# Shaping a minibinder against a WYL domain-containing protein

The target is a WYL domain-containing protein from Secundilactobacillus, possibly just one domain of it: MLPGGKKINYKFRYWAYPQTALDKLPNSRVTHTYPDGSVDIEGADLGAQGALLWVLSQGKNLKVIRPQSLVDLVKANLKATLAFYEDDAE

Our starting design is a 64-residue minibinder: MSEAIRELIERIRALGEESGLRQEAADAIEIILGQAESEEELEARLRTVLTAMEELKKEEEEQS

A model of the two together, with the target as the first chain:
């Protein structure tokens, strides 16, 4: 049930330039930096529908750590999209 | 840029306007255009975003 505009508190791991994400994400901050240069970014008040779109746009540069509801939504969308091409796969 | 890519971009923008996700849609398009290394990758990633937006819109209409 998504009446539109629902807000989430979030945590992502991000492999691209951190300021790019910080500029787009409300109330965001880096909470951890990994040896490979990736970061954990946490924040609040992110619209759930827009989060899905932004996450998908980042591709392999971003992993959703929480909330689990967003993780599940991303996984479901990727599975549905992959299924479209499975009839063509060998 | 191919006609298929242009059509996908236009559809994503239109759904963004209808769904109140205009800036989010524009941001996703810009990011994908800057990252994709082939026309096949670009089309696939844009289609993924479009599919997600269509599913979100469908769910909202069923809530009425």
């Amino acid at each position: 049930m998504l009446p539109g505009g629902k807000k989430i508190n979030y945590k992502f791991r991000y492999w691209a330039y951190p300021q790019t994400a910080l500029d787009k994400l409300p109330n965001s901050r880096v909470t951890h930096t990994y040896p490979d240069g990736s970061v954990d970014i946490e924040g609040a008040d992110l619209g759930a529908q827009g989060a899905l779109l932004w996450v998908l746009s980042q591709g392999k540069n971003l992993k959703v750590i929480r909330p689990q509801s967003l993780v599940d939504l991303v996984k479901a969308n990727l599975k549905a999209t992959l299924a479209f091409y499975e009839d063509d796969a060998e | 840029m191919s006609e298929a890519i242009r059509e996908l971009i236009e559809r994503i923008r239109a759904l963004g306007e209808e769904s109140g996700l205009r800036q989010e849609a524009a941001d996703a398009i810009e990011i994908i255009l800057g990252q994709a290394e082939s026309e096949e990758e670009l089309e696939a990633r844009l289609r993924t975003v479009l599919t997600a937006m269509e599913e979100l819109k469908k769910e909202e209409e069923e809530q009425s």

The site is mostly helical. One stretch of the target offers the hydrophobic L52, L53 and L56, flanked by Q49, G50 and S57, while another presents N77, A80, T81, F84 and Y85. The binder meets this surface with helices 2 and 3, and its D27 forms a salt bridge with target K24.

All structures and outcomes here come from computing and comparing predicted complexes, and none is measured. Each round tries one or more swaps on the incumbent, the best design so far.

## Round 1: V49I

Does V49I cost us anything in binding to the target? No, predicted binding improves. On binder helix 3, valine only grazes target L53 and L56, whereas isoleucine rests against target L56 and S57. Its extra carbon probably fills space that valine leaves open. We keep the swap.

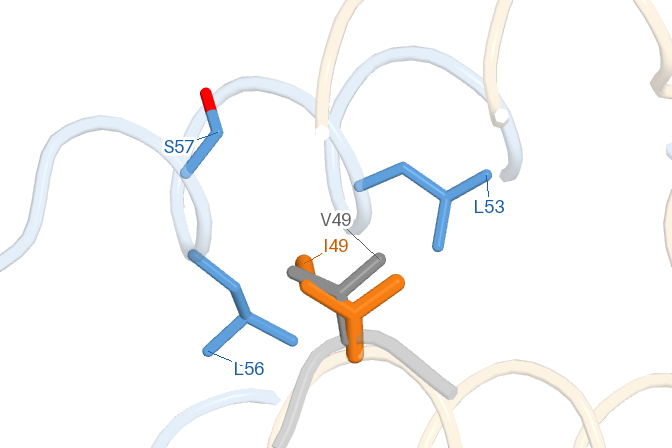
V49I beside target L53, L56 and S57, with the old side chain in gray, the new one in orange and target residues in blue. Dashes in these pictures mark polar contacts in a single prediction; a bond that most other predictions lack is treated as absent in the text.

## Round 2: L56M

How would L56M change the binder's engagement with the target? It strengthens the modelled engagement. This helix 3 leucine lies against target Q49 and L52, and methionine holds both while also reaching target L53. A longer, unbranched chain may follow the hydrophobic surface more closely. L56M joins the incumbent.

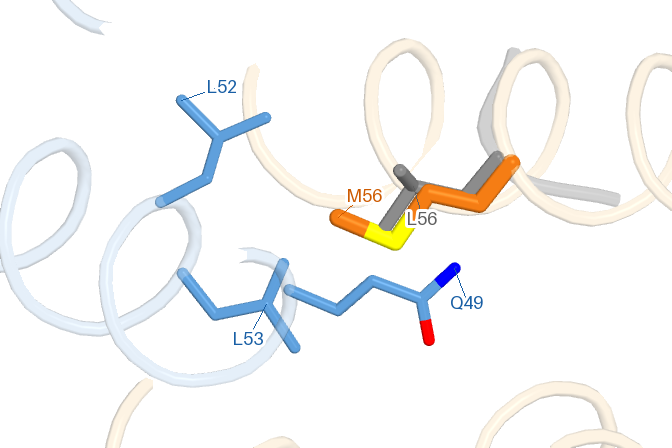
L56M with target Q49, L52 and L53.

## Round 3: L21F/I32G/R47S

Is the L21F/I32G/R47S variant a stronger or weaker binder than the incumbent? Far weaker, by prediction. Beforehand, L21 on binder helix 2 touches target Q49 and L53, I32 on the same helix meets target S57, and R47 on helix 3 leans on target F84.

The variant cannot be placed reliably on the target, so we have no new contacts to read. Phenylalanine may crowd its neighbours, glycine may loosen the helix, and serine may be too short, but we cannot separate these possibilities. The incumbent stays.

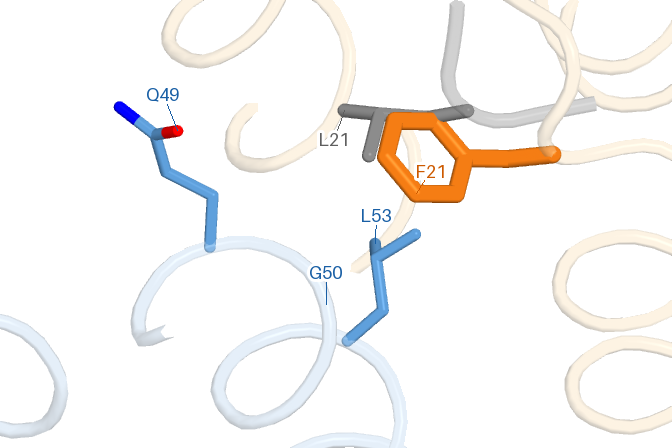
L21F with target Q49, G50 and L53.

## Round 4: E24D/T48A

Can you tell me whether E24D/T48A compromises binding? It doesn't; the pair is predicted to strengthen it. On binder helix 2, aspartate sits against target G50 just as glutamate does. On helix 3, alanine retains threonine's backbone hydrogen bond to target N77 and its contact with T81, but lets go of target L56.

Shorter side chains might let the helices settle more comfortably, though the contacts do not explain the gain. Both swaps go forward, with neither singled out for credit.

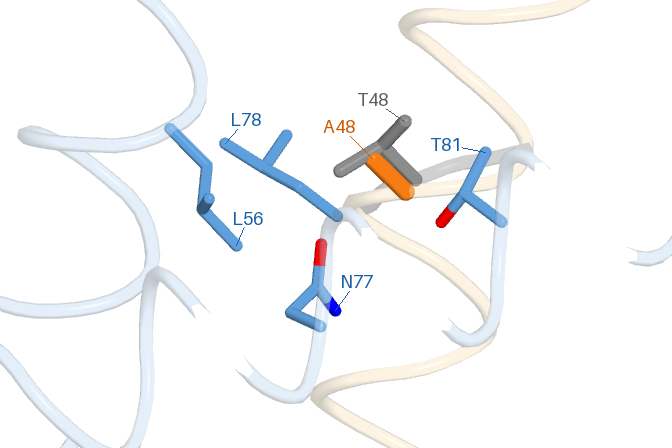
T48A with target L56, N77, L78 and T81.

## Round 5: T51R

Do we give up any binding with T51R? No, predicted binding holds about level. Threonine on binder helix 3 just brushes target N77, A80, T81 and F84, while arginine lies more firmly along N77 and A80. The cost of ordering so flexible a chain may offset that contact. We retain threonine.

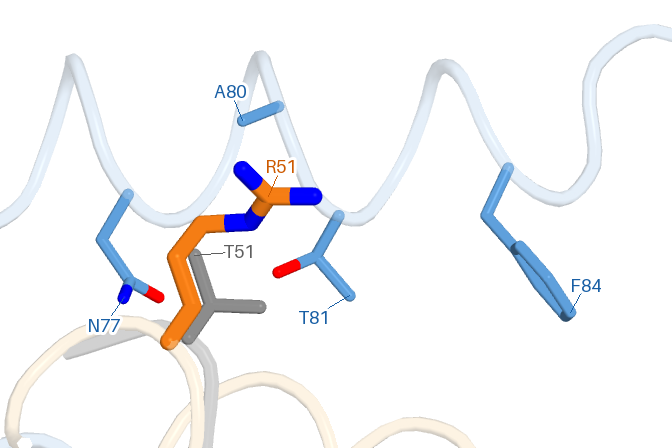
T51R with target N77, A80, T81 and F84.

## Round 6: L21I/A52D

What would L21I/A52D do to engagement? It greatly weakens predicted engagement. In the incumbent, binder L21 meets target Q49 and L53, and A52 on helix 3 nestles against target L52. After the swaps, no trustworthy arrangement of the complex emerges.

Pressing a charged aspartate against leucine is a plausible penalty, but the altered branching at binder position 21 could also matter. We drop both.

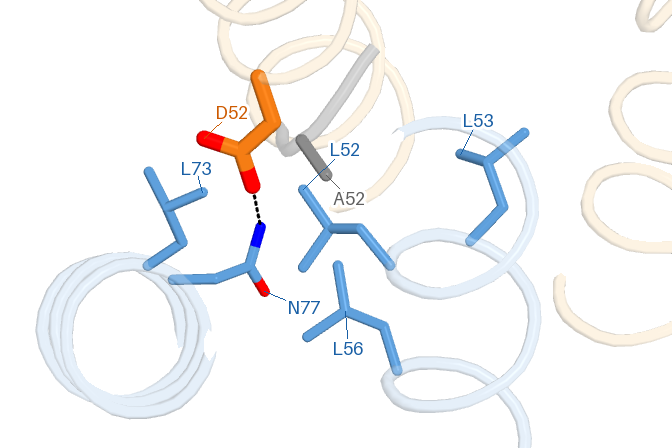
A52D with target L52, L53, L56, L73 and N77.

## Round 7: A14E/A44I/T51R

Should we expect A14E/A44I/T51R to bind more strongly or more weakly than the incumbent? More strongly, the prediction says. Position 14 on binder helix 1 makes no lasting target contact either way, and position 44 on helix 3 touches target Y85 as both alanine and isoleucine. Binder R51 again replaces threonine's light touch with packing along target N77 and A80, and now hydrogen-bonds to T81. Binder E43 and R47 also gain hydrogen bonds to target Y85.

Since T51R alone changes little, the gain appears to need at least one companion swap. Perhaps the larger isoleucine seats the helix better against the tyrosine ring. All three enter the incumbent.

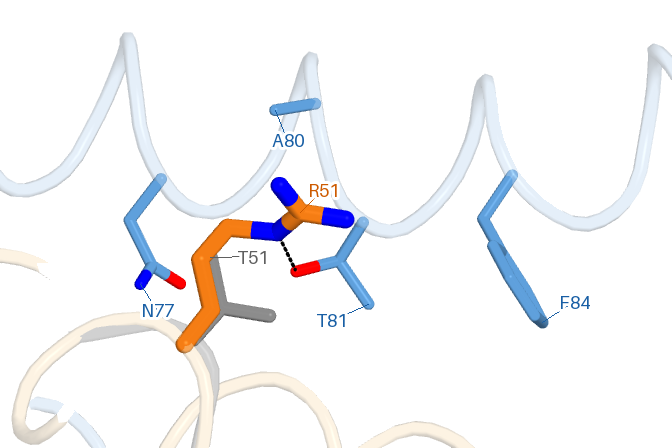
T51R among target N77, A80, T81 and F84.

## Round 8: E18K/I31T/I32V

Does E18K/I31T/I32V compromise binding? Yes, computed binding falls. Neither residue at position 18, on binder helix 1, holds a target contact. On helix 2, threonine and valine still touch target S57, as the isoleucines do.

Nearby, binder Q35 gains a hydrogen bond to target N61, binder A48 reaches target L56, and binder I49 trades target L53 for S57. Reduced hydrophobic bulk may shift the fit unfavorably, although the charge reversal could contribute too. We keep none of them.

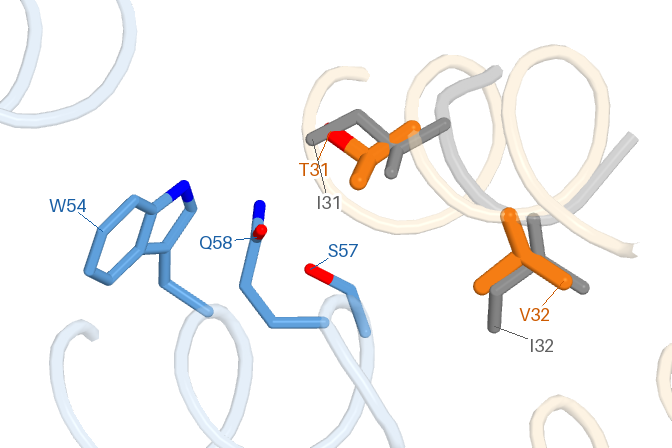
I31T and I32V with target W54, S57 and Q58.

## Round 9: M53L

Is there a binding penalty for M53L? No, modelled binding stays about the same. At this helix 3 position, methionine and leucine both rest on target L53, suggesting that either hydrophobic chain can cover it. The incumbent keeps methionine.

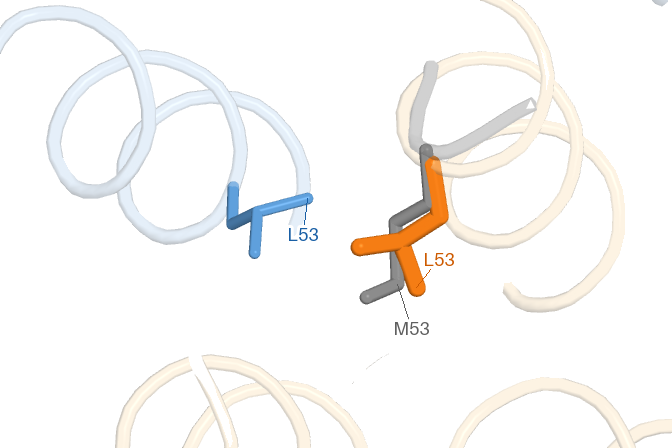
M53L with target L53.

## Round 10: K58R

How would K58R alter engagement? It leaves predicted engagement essentially unchanged. Lysine here on binder helix 3 has no consistent partner on the target, and arginine finds none while preserving the positive charge. We stay with lysine.

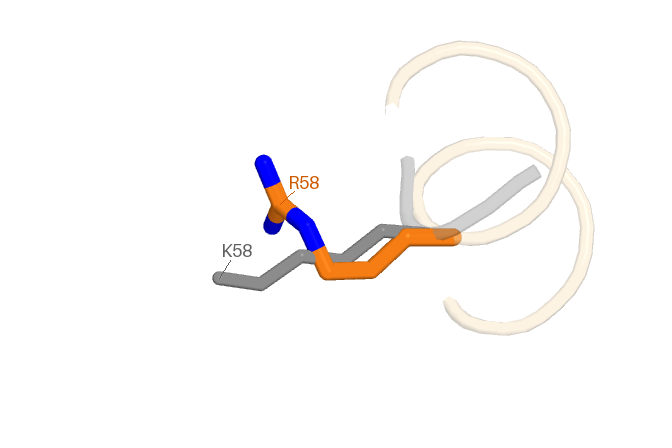
K58R, with no target residue near enough to draw.

## Round 11: A28N

Is A28N a stronger or weaker binder than the incumbent? It is predicted to be much weaker. Alanine on binder helix 2 only skims target L53 and S57. Asparagine presses on both and hydrogen-bonds to S57, but binder L21 loses target L53, and binder D24 loses target G50.

The larger residue probably props helix 2 away from the surface, costing more than the new bond returns. Alanine stays.

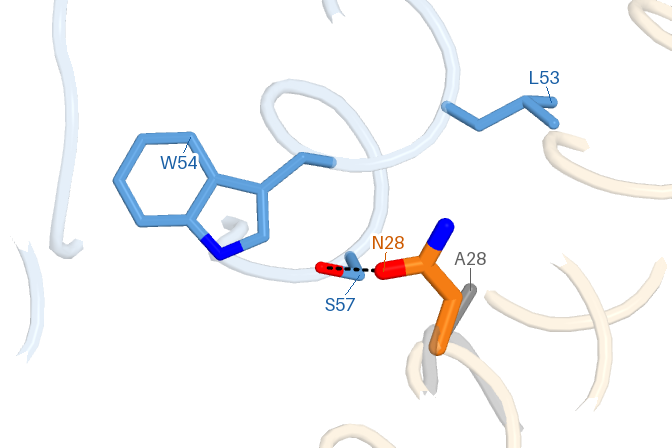
A28N with target L53, W54 and S57.

## Round 12: E40L

Would you say E40L compromises binding? No, predicted binding is intact and about level. Glutamate on binder helix 3 has no stable target contact, while leucine reaches target Y85. That touch may be too peripheral to matter, and we leave the swap behind.

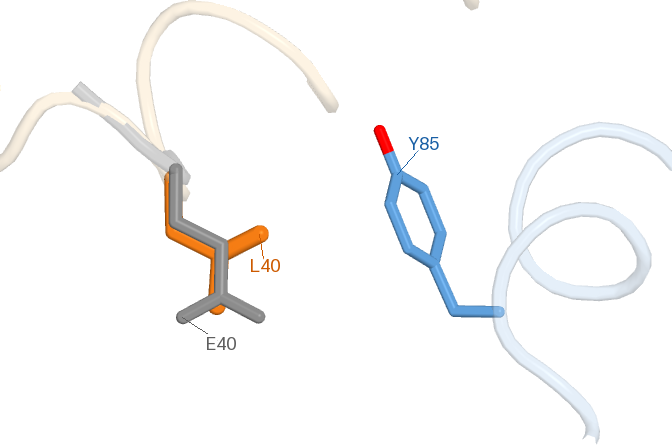
E40L with target Y85.

## Round 13: Q35T

Does Q35T cost us any binding? No, it roughly holds in the prediction. Glutamine on binder helix 2 makes only glancing contact with target S57, Q58 and N61. The shorter threonine gives this up, so it likely contributes little. The incumbent is unchanged.

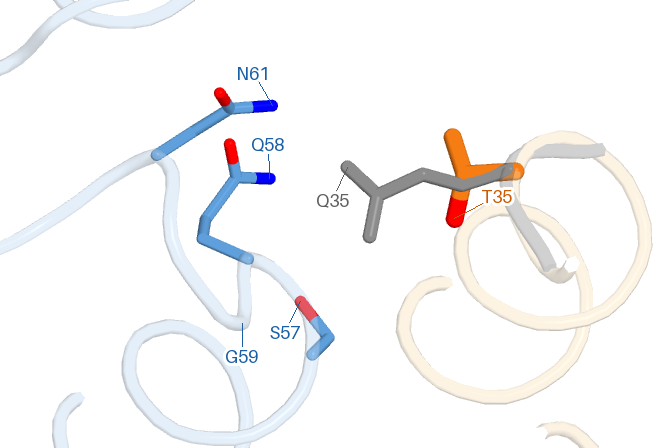
Q35T with target S57, Q58, G59 and N61.

## Round 14: L21F/R47F/E60D

How does engagement respond to L21F/R47F/E60D? Modelled engagement weakens sharply. On binder helix 2, F21 keeps leucine's partners, target Q49 and L53, and adds G50. Binder D24 leaves that glycine and forms a salt bridge with target K24.

On helix 3, F47 still lies against target F84 and Y85 but cannot make arginine's hydrogen bond to Y85, and the shorter D60 loses glutamate's bond to target Q49. Binder I49 also loses target L53, and binder R51 now touches target T81 without hydrogen bonding. Lost polar contacts and crowding at position 21 are both plausible causes, but no swap is isolated. We discard the set.

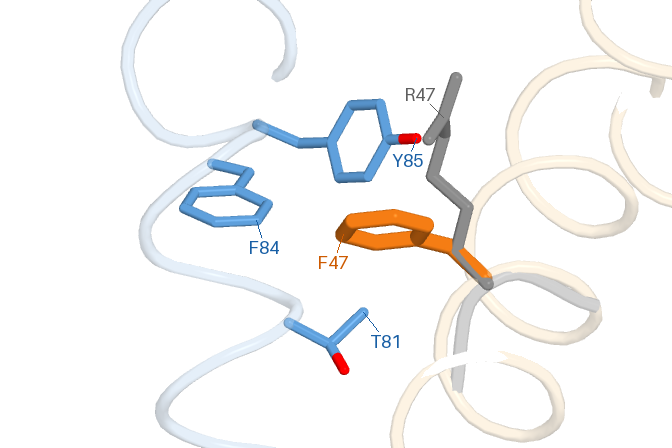
R47F with target T81, F84 and Y85.

## Round 15: I44E

Does I44E make a stronger or weaker binder than the incumbent? Weaker, as computed. Both residues reach target Y85 from binder helix 3, and binder R51 even gains a hydrogen bond to the backbone of target A80. A charged carboxylate is probably a poorer neighbour for the aromatic ring than a hydrocarbon chain. Isoleucine remains.

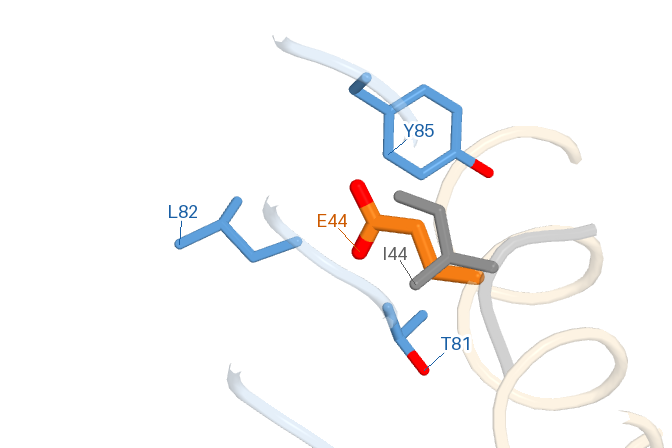
I44E with target T81, L82 and Y85.

## Round 16: A28V

Is binding compromised by A28V? Yes, predicted binding drops. Valine turns alanine's faint contact with target L53 and S57 into full packing. Along helix 2, however, binder L21 loses target Q49 and L53, and binder D24 loses target G50.

Polar asparagine and nonpolar valine cause similar losses of contact, which points to size as the shared problem. We keep alanine.

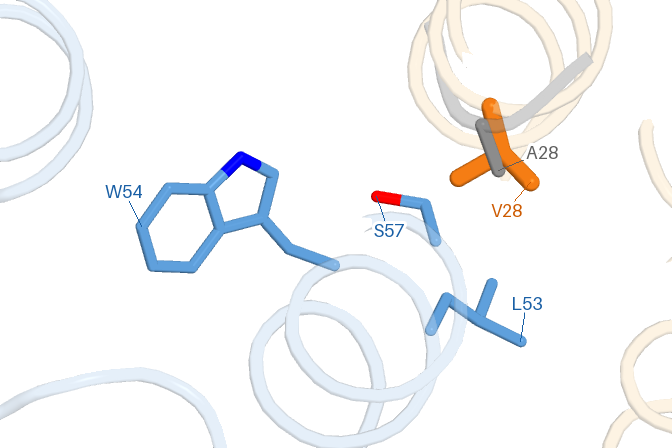
A28V with target L53, W54 and S57.

## What this target wants from a binder

The best design carries A14E/E24D/A44I/T48A/V49I/T51R/L56M, has a confidently modelled interface, and is predicted to bind far better than the start: MSEAIRELIERIRELGEESGLRQDAADAIEIILGQAESEEELEIRLRAILRAMEEMKKEEEEQS

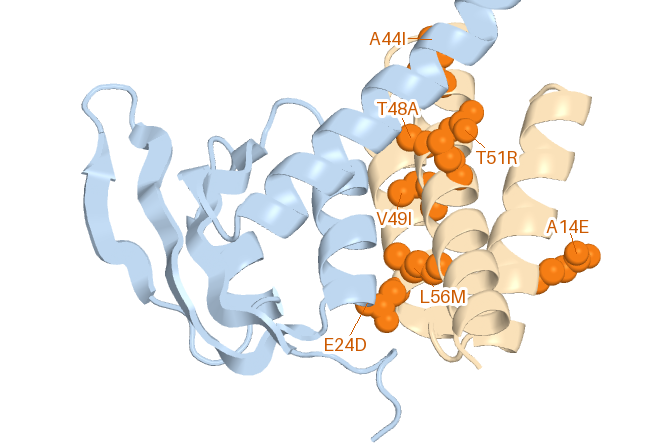
The whole final complex, with the target in pale blue, the binder in pale orange and side chains that differ from the start as orange spheres.

The predictions favor a hydrophobic face over target L52, L53 and L56, built from binder L21, I49, A52, M53 and M56. Of these, I49 and M56 each help as single swaps, and leucine serves about equally at 53. Beside target S57, they favor a small alanine at binder position 28, while the best design retains I31, I32 and an R45 that hydrogen-bonds to the serine's backbone.

Near target Y85, they favor a nonpolar residue at binder position 44, accompanied by hydrogen bonds from E43 and R47. Other polar links join binder D27 to target K24, the A48 backbone to target N77, R51 to target T81, and E60 to target Q49, though their separate worth is unresolved.

The predictions argue against enlarging binder position 28 or placing a negative charge at 44. With less certainty, because the swaps come in groups, they discourage aspartate at 52, replacing L21 or R47, and shortening 31, 32 or 60. The swaps tried at 35, 40 and 58 make little difference. Throughout, a new contact has to be weighed against what it displaces elsewhere.